Researcher: The target is the putative acyl transferase WcaF from Pseudomonadota.

Target sequence: MGDDAVLYTLGDITIGAHAVISQKSYLCTGSHDYASQHFDINATPIVVGAKCWLATDVFVAPGVTIGDGTVVGARSSVFKSLPANVVCRGNPAVVTRERVEKVTP

Starting binder sequence: SEIRIIIITRDGVTTFRIEAFGASSRERRYAQRVQNELAYLVRELARASSPLRRRRIQRRMRRLMREAAAGGVISFELSEEFQRFLNN

Co-folded model of the target and the binder:
């Protein structure tokens, strides 16, 4: 049975306003079960919040939401959703501190 | 087989969606790579202040979409705001 009989929807990638995504970062929305014939969509969207900064070579796992204003350090791997306004790094990425809110431009 | 890459920009928020009908795993993985590269380029374009840099990024994005569509499997559906972003 060919793939022509199966509908796949891959997870959405949503990028909030003013977010920065640096080079080599990869937002992985996951894969679908090839054996399914019921349109069982296991796509898990990724949401990068507004004003986030993903540094170089960041991996984001399926289903992760990165809260607004959060910074993710270079070469980090994000396997769980992150709160807003924090700085995270590592593999797996963990919160290392709160991000200080800047006074408006 | 058929893959649609849908790109919607509204108020500075961009969503990339892939709908695949009868596509092979190789075709779906390629579409995901295209989705990721466009996500990166959209943000680079939004940050670019130099007209020369903006034009270079826009050409890169258009080339990527054209190359992806060349096989007859991938097509793009673009919101009006995204189209203006790509061509402005």
């Amino acid at each position: 049975m060919g793939d022509d009989a199966v509908l796949y929807t891959l997870g959405d990638i949503t990028i909030g306003a003013h977010a920065v995504i640096s080079q080599k970062s990869y937002l992985c929305t996951g894969s679908h079960d090839y054996a399914s014939q019921h349109f069982d969509i296991n796509a898990t969207p990724i949401v990068v919040g507004a004003k986030c900064w993903l540094a170089t070579d960041v991996f984001v796992a399926p289903g992760v939401t990165i809260g607004d204003g959060t910074v993710v350090g270079a070469r980090s791997s994000v396997f769980k959703s992150l709160p807003a306004n924090v700085v995270c790094r590592g593999n797996p990425a963990v919160v290392t501190r709160e991000r200080v809110e800047k006074v408006t431009p | 087989s058929e893959i649609r890459i849908i790109i919607i920009t509204r108020d500075g928020v961009t969503t990339f969606r892939i709908e695949a009908f009868g596509a092979s795993s190789r075709e779906r993985r390629y579409a995901q790579r295209v989705q990721n590269e466009l996500a990166y380029l959209v943000r680079e374009l939004a940050r670019a202040s130099s007209p020369l840099r903006r034009r270079r990024i826009q050409r890169r994005m258009r080339r990527l979409m054209r190359e992806a569509a060349a096989g007859g499997v991938i097509s793009f559906e673009l919101s009006e705001e995204f189209q203006r972003f790509l061509n402005n």

Modeller: All structures and outcomes here are computed predictions, not experimental measurements.

Researcher: Arg28, in the binder's first helix, rests against target Tyr8. Tell me whether R28M leaves predicted binding better or worse than in the starting design.

Modeller: Worse, so the start remains the running best. Met28 touches target Leu10 instead of Tyr8, and binder Arg43 loses contact with target Ile15. The new contact probably does not repay those losses.

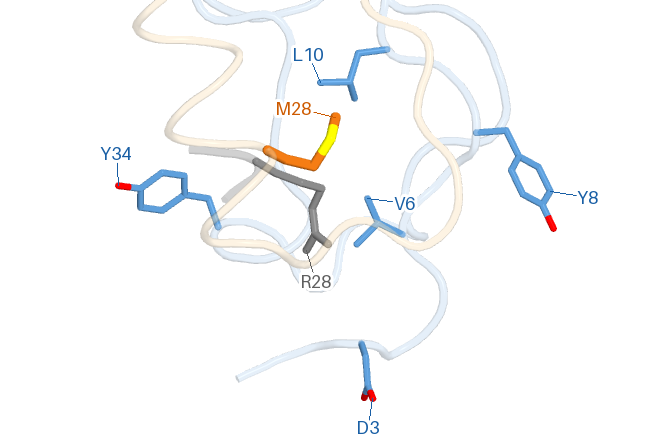
R28M near target Tyr8, Leu10 and Tyr34, with the old side chain in gray, the new one in orange and target residues in blue. The close-ups each come from a single predicted structure, whose polar contacts are dashed; only those that persist from model to model count as bonds in the text.

Researcher: Tyr40, on the same binder helix, lies against target Ser22 and Gln23. Is Y40N predicted to make the binder stickier?

Modeller: No, far less sticky in the prediction. The variant cannot be placed reliably on the target, so its contacts are unknown. Asparagine may be a poor substitute for the broad, flat surface of the ring.

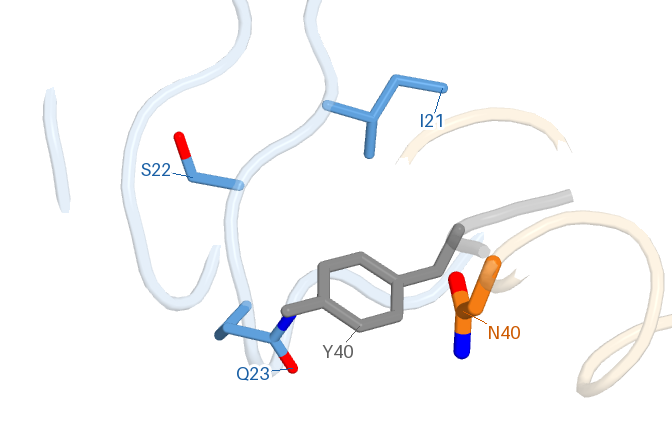
Y40N beside target Ile21, Ser22 and Gln23.

Researcher: Y40R puts arginine in place of that tyrosine by target Ser22 and Gln23. Can this variant out-bind the running best in the model?

Modeller: No, it is predicted to fall short, again with an uncertain placement. The setback is smaller than with asparagine, which suggests that a long side chain supplies only part of what the aromatic ring offers.

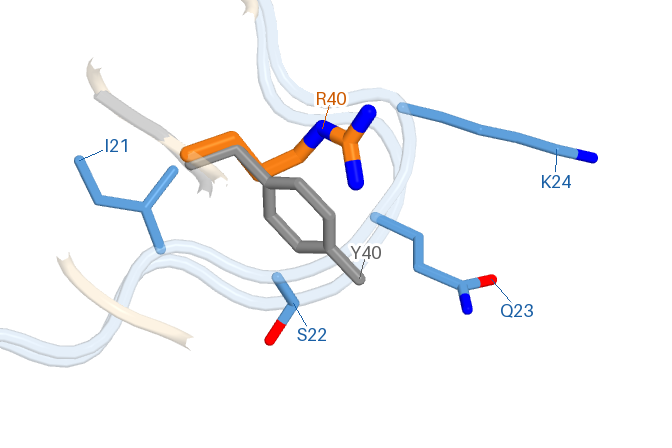
Y40R beside target Ser22, Gln23 and Lys24.

Researcher: Binder Arg43, further along the helix, touches target Ile15 and His18 and hydrogen-bonds to the backbone of target Ala19. Is modelled complex formation favoured or disfavoured by R43W?

Modeller: Strongly disfavoured, and no dependable bound arrangement emerges. A rigid, bulky indole may not fit where the flexible arginine does.

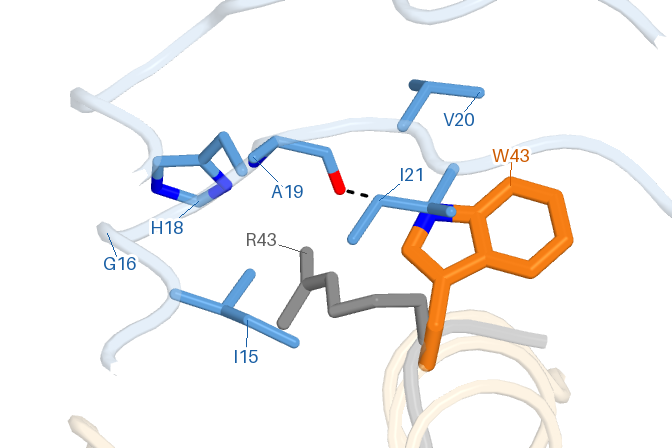
R43W with target Ile15, His18, Ala19 and Ile21.

Researcher: Thr15, in the binder's second strand, contacts target Asp12 and hydrogen-bonds to target Thr14. Tell me whether the T15S variant gains or loses predicted affinity.

Modeller: It loses a great deal of predicted affinity, and where it sits is unclear. Serine keeps the hydroxyl but lacks the methyl group, so the likely loss is threonine's branched shape, which suits strands and adds packing surface.

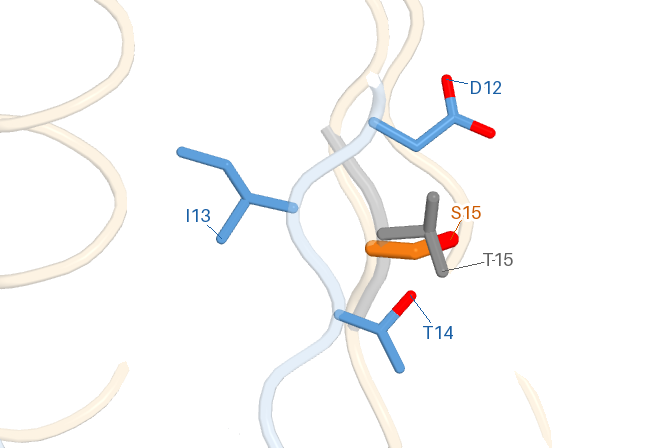
T15S opposite target Asp12, Ile13 and Thr14.

Researcher: R28I replaces the binder arginine that leans on target Tyr8. Is predicted binding preserved in this variant?

Modeller: Preserved and improved, making this the running best. Ile28 keeps the contact with target Tyr8 and adds Tyr34, although binder Gln32 loses its hydrogen bond to target Thr29. Since methionine fares worse, hydrophobicity alone seems insufficient; a compact, branched shape may fit these rings better.

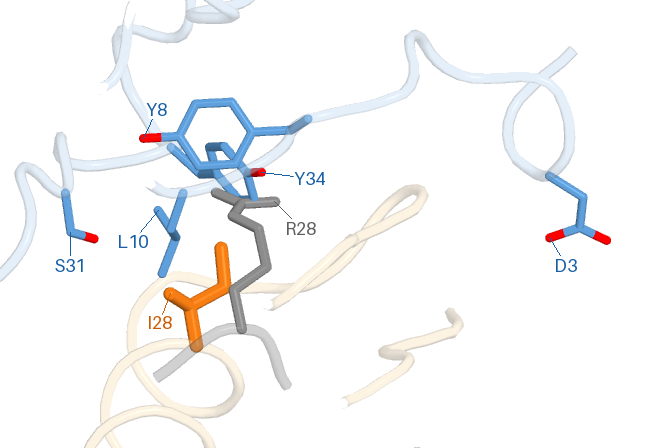
R28I among target Tyr8, Leu10 and Tyr34.

Researcher: Phe21, at the end of the binder's second strand, sits against target Leu7. Tell me whether F21I leaves computed binding better or worse than the running best.

Modeller: Neither; computed binding looks about equal, and Phe21 stays. Ile21 touches target Ala5 and Leu7, while binder Arg17 and Ser25 pick up target Thr9 and His32, respectively. The extra contacts bring no clear benefit, and either hydrophobic side chain appears adequate.

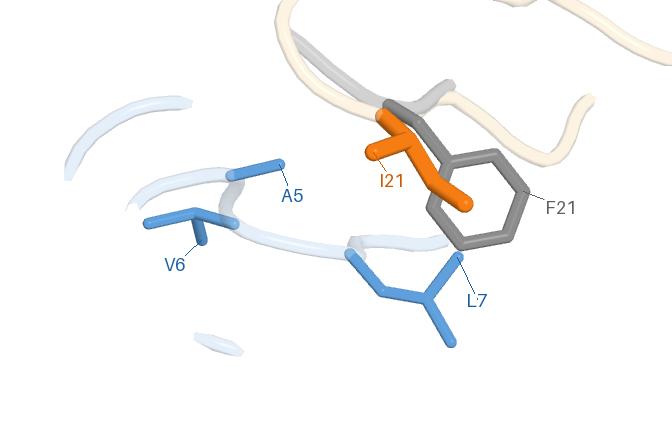
F21I alongside target Ala5, Val6 and Leu7.

Researcher: Ser1, in the loop at the binder's amino terminus, only grazes target Asp3. Is S1Y expected to make the binder stickier?

Modeller: No, it is expected to be less sticky, so serine stays. Tyr1 finds no lasting contact with the target, and the contacts do not explain the decline.

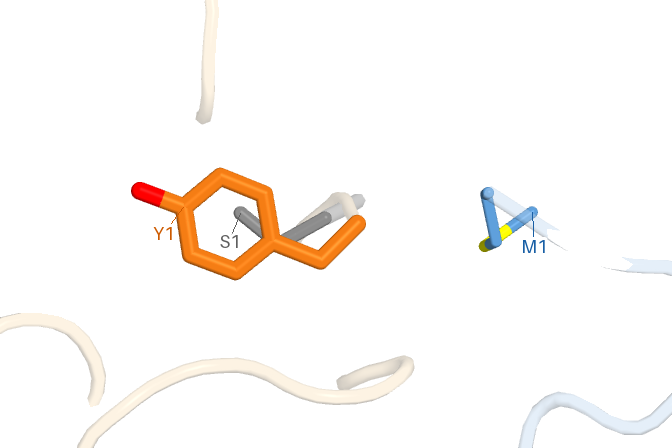
S1Y with target Met1.

Researcher: In the running best, binder Arg43 touches target Ile15 and Ile21 and hydrogen-bonds to the backbone of target Ala19. Can the R43S variant out-bind that design in the prediction?

Modeller: Yes, it is predicted to, and R43S joins R28I in the running best. Ser43 meets target Val20 and Ile21 and hydrogen-bonds to the latter's backbone. Binder Val13 gains contact with target Gly16, while binder Tyr40 loses a hydrogen bond to target Gln23. Considering the tryptophan result too, this site seems to suit a small polar group that can approach the backbone closely.

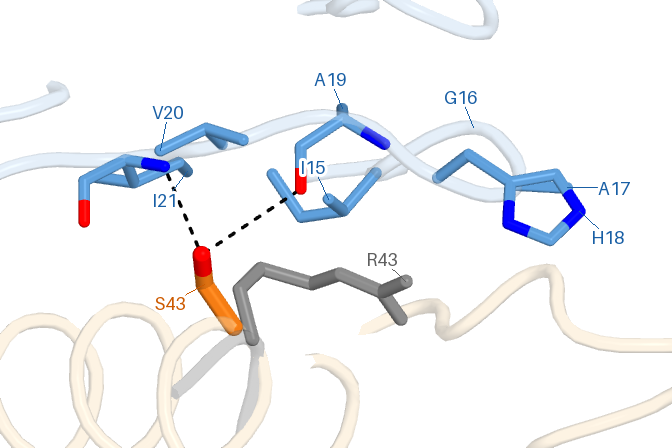
R43S near target Ile15, Ala19, Val20 and Ile21.

Researcher: Asn36, in the binder's first helix, contacts target Tyr26 and Leu27 and hydrogen-bonds to that leucine's backbone. Is predicted complex formation favoured or disfavoured by N36I?

Modeller: Heavily disfavoured. Ile36 still touches both target residues, and binder Ala39 gains contact with target Ile15, but the hydrogen bond is gone. Isoleucine probably covers a polar backbone group without offering it a partner.

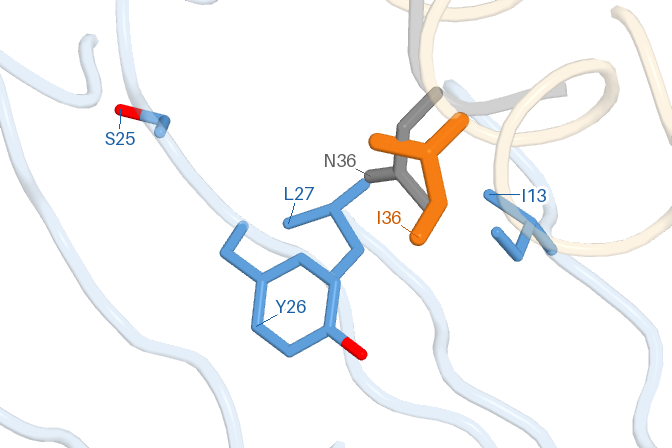
N36I next to target Tyr26 and Leu27.

Researcher: Phe16, in the binder's second strand, pairs with target Ile13 through a backbone hydrogen bond and also presses against it. Tell me whether the F16V variant gains or loses modelled affinity.

Modeller: Neither; modelled affinity is about unchanged, so Phe16 remains. Val16 keeps the backbone bond but loses the packing. Elsewhere, binder Glu19 reaches target Leu7, binder Ala39 reaches target Ile15, and binder Gln35 hydrogen-bonds to the backbone of target Gly11. These may offset the missing ring.

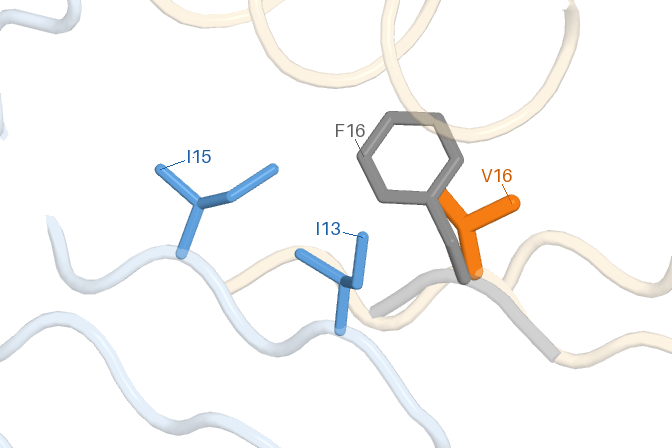
F16V facing target Ile13 and Ile15.

Researcher: Ala39, in the binder's first helix, just brushes target Ile21. Is computed binding preserved in the A39I variant?

Modeller: Preserved and improved, so A39I enters the running best. Ile39 nestles against target Ile13, Ile15 and Ile21, probably filling hydrophobic space that alanine leaves open. Binder Phe16 gains contact with target Ile15, while binder Arg17 and Gln35 give up packing against target Asp12 and Ile13, respectively.

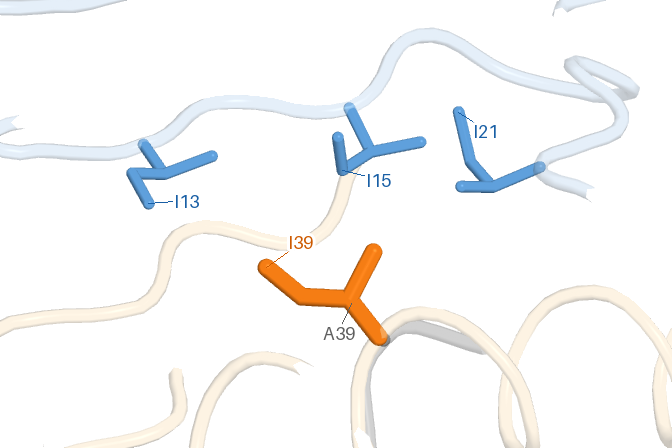
A39I with target Ile13, Ile15 and Ile21.

Researcher: Thr14, in the binder's second strand, makes a backbone-to-backbone hydrogen bond with target Ile15. Tell me whether T14L leaves predicted binding better or worse than the running best.

Modeller: Neither; predicted binding is about level, and the replacement is not kept. Leu14 retains the bond, which needs no particular side chain and may be what matters here. Binder Val13 loses contact with target Gly16, and binder Thr15 loses its hydrogen bond to target Thr14, at no evident cost.

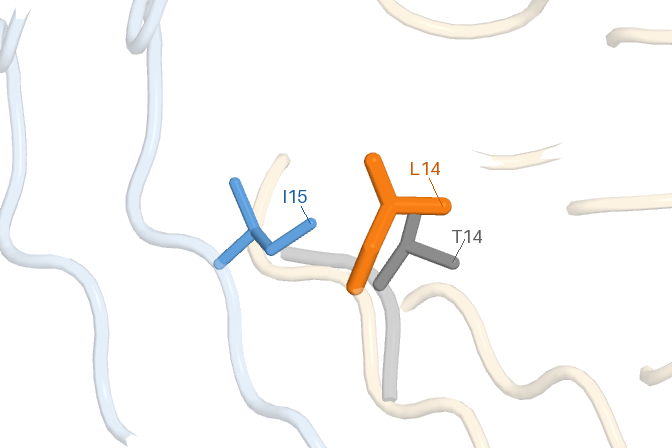
T14L beside target Ile15.

Researcher: Ser25, early in the binder's first helix, has only glancing contact with target His32 and Tyr34. Does S25A make the modelled binder stickier?

Modeller: No, it is modelled as about equally sticky, and serine stays. Ala25 makes no consistent target contact, suggesting that this peripheral position contributes little.

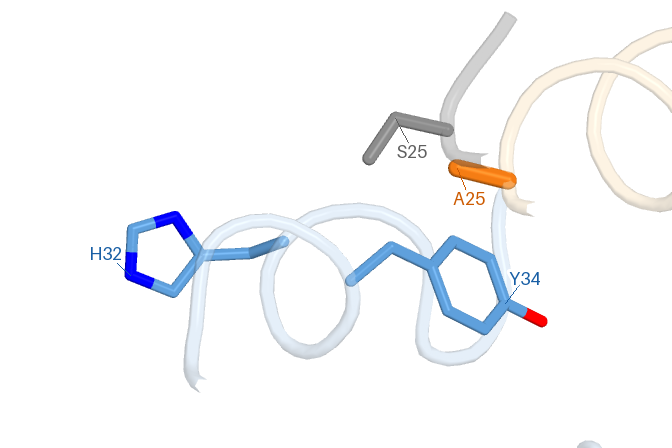
S25A near target His32 and Tyr34.

Researcher: Binder Phe16 now rests on target Ile15 while its backbone pairs with target Ile13. Can the F16Y variant out-bind the running best in the model?

Modeller: No, the prediction is a tie, so phenylalanine stays. Tyr16 keeps the backbone bond and touches both target isoleucines. Together with the valine result, this suggests that strand pairing matters more than the exact side chain.

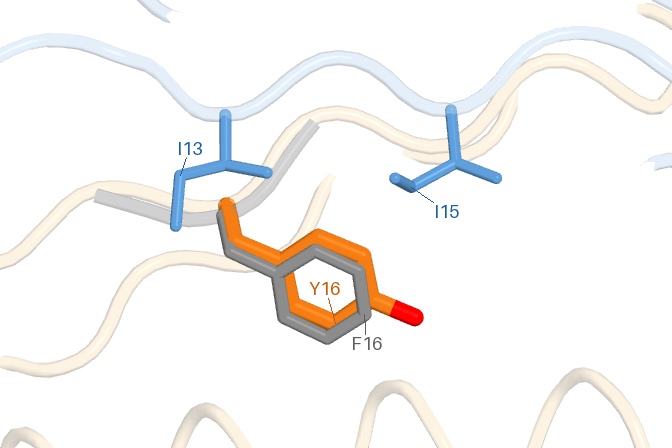
F16Y alongside target Ile13 and Ile15.

Researcher: Arg29, in the binder's first helix, lies against target His32. Is computed complex formation favoured or disfavoured by R29E?

Modeller: Neither; computed formation is essentially unaffected, and arginine remains. Glu29 has no stable target contact. Tolerance of both the lost contact and the reversed charge implies that little depends on this side chain.

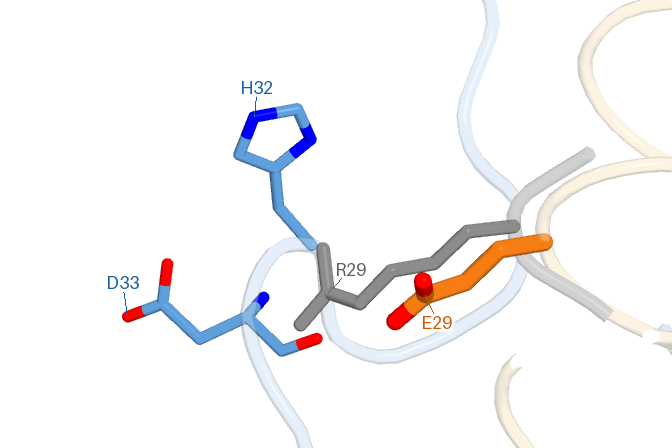
R29E near target His32 and Asp33.

Researcher: T15V replaces the binder threonine that touches target Asp12 and hydrogen-bonds to target Thr14. Tell me whether this variant gains or loses predicted affinity.

Modeller: Neither; predicted affinity hardly moves, and threonine stays. Val15 touches both target residues without the hydrogen bond, and binder Val13 loses contact with target Gly16. Valine keeps threonine's branching, whereas serine keeps its hydroxyl, so shape appears to be the important feature, although the serine variant comes from an earlier running best.

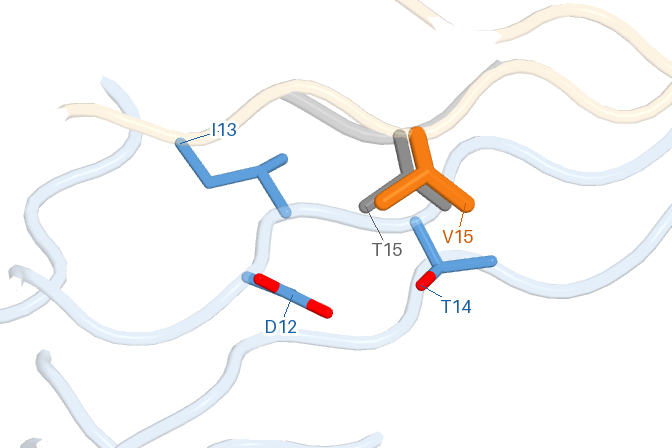
T15V across from target Asp12, Ile13 and Thr14.

Researcher: T14Q replaces the binder threonine whose backbone pairs with target Ile15. Is modelled binding preserved in this variant?

Modeller: Yes, essentially preserved, leaving the running best unchanged. Gln14 keeps the backbone bond, while binder Thr15 loses its hydrogen bond to target Thr14. With leucine and glutamine both tolerated, binder position 14 seems to act mainly through its backbone.

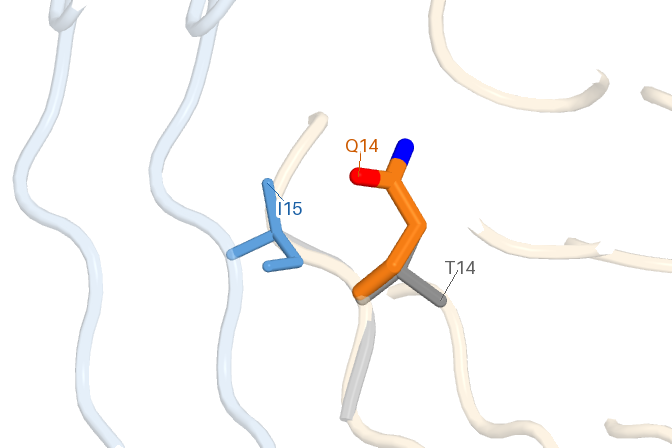
T14Q next to target Ile15.

Researcher: Which design is best overall?

Modeller: The one carrying R28I+A39I+R43S. It is predicted to bind far better than the start, and its interface is modelled with confidence.

Final sequence: SEIRIIIITRDGVTTFRIEAFGASSREIRYAQRVQNELIYLVSELARASSPLRRRRIQRRMRRLMREAAAGGVISFELSEEFQRFLNN

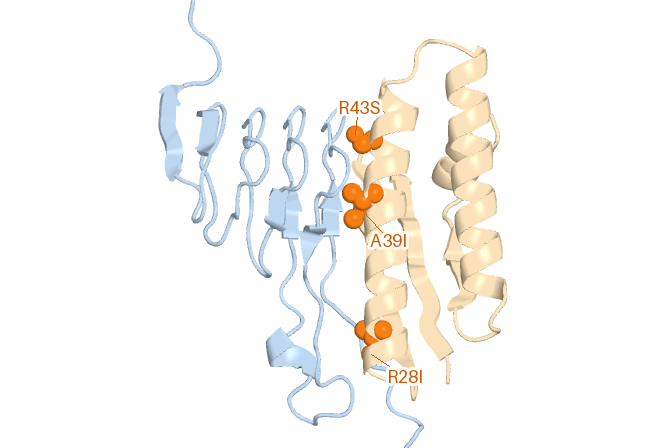
The whole final complex, with the target in pale blue, the binder in pale orange and side chains that differ from the start as orange spheres.

Researcher: What does this target want from a binder?

Modeller: The predictions favour a paired strand with a helix packed alongside. The backbones of binder Thr14, Phe16, Ile18 and Ala20 hydrogen-bond to target Ile15, Ile13, Leu10 and Tyr8, respectively, and binder Arg17 forms a salt bridge with target Asp12. On that binder strand, position 15 appears to need a branched side chain, threonine or valine, while positions 14, 16 and 21 tolerate the replacements tried.

On the binder helix, they favour isoleucine at 39, against target Ile13, Ile15 and Ile21, and at 28, although that residue's partner in the final complex is target Leu10 rather than the tyrosines. They also favour small polar side chains that bond to the target's backbone, with binder Asn36 reaching target Leu27 and binder Ser43 reaching target Ile21. Binder Tyr40 supplies a ring against target Ser22 and Gln23, while binder positions 25 and 29 seem to matter little.

The predictions argue against giving the binder methionine at 28, serine at 15, tryptophan at 43 or tyrosine at 1. They also disfavour trading its ring at 40 for asparagine or arginine, or its hydrogen bond at 36 for hydrophobic contact alone.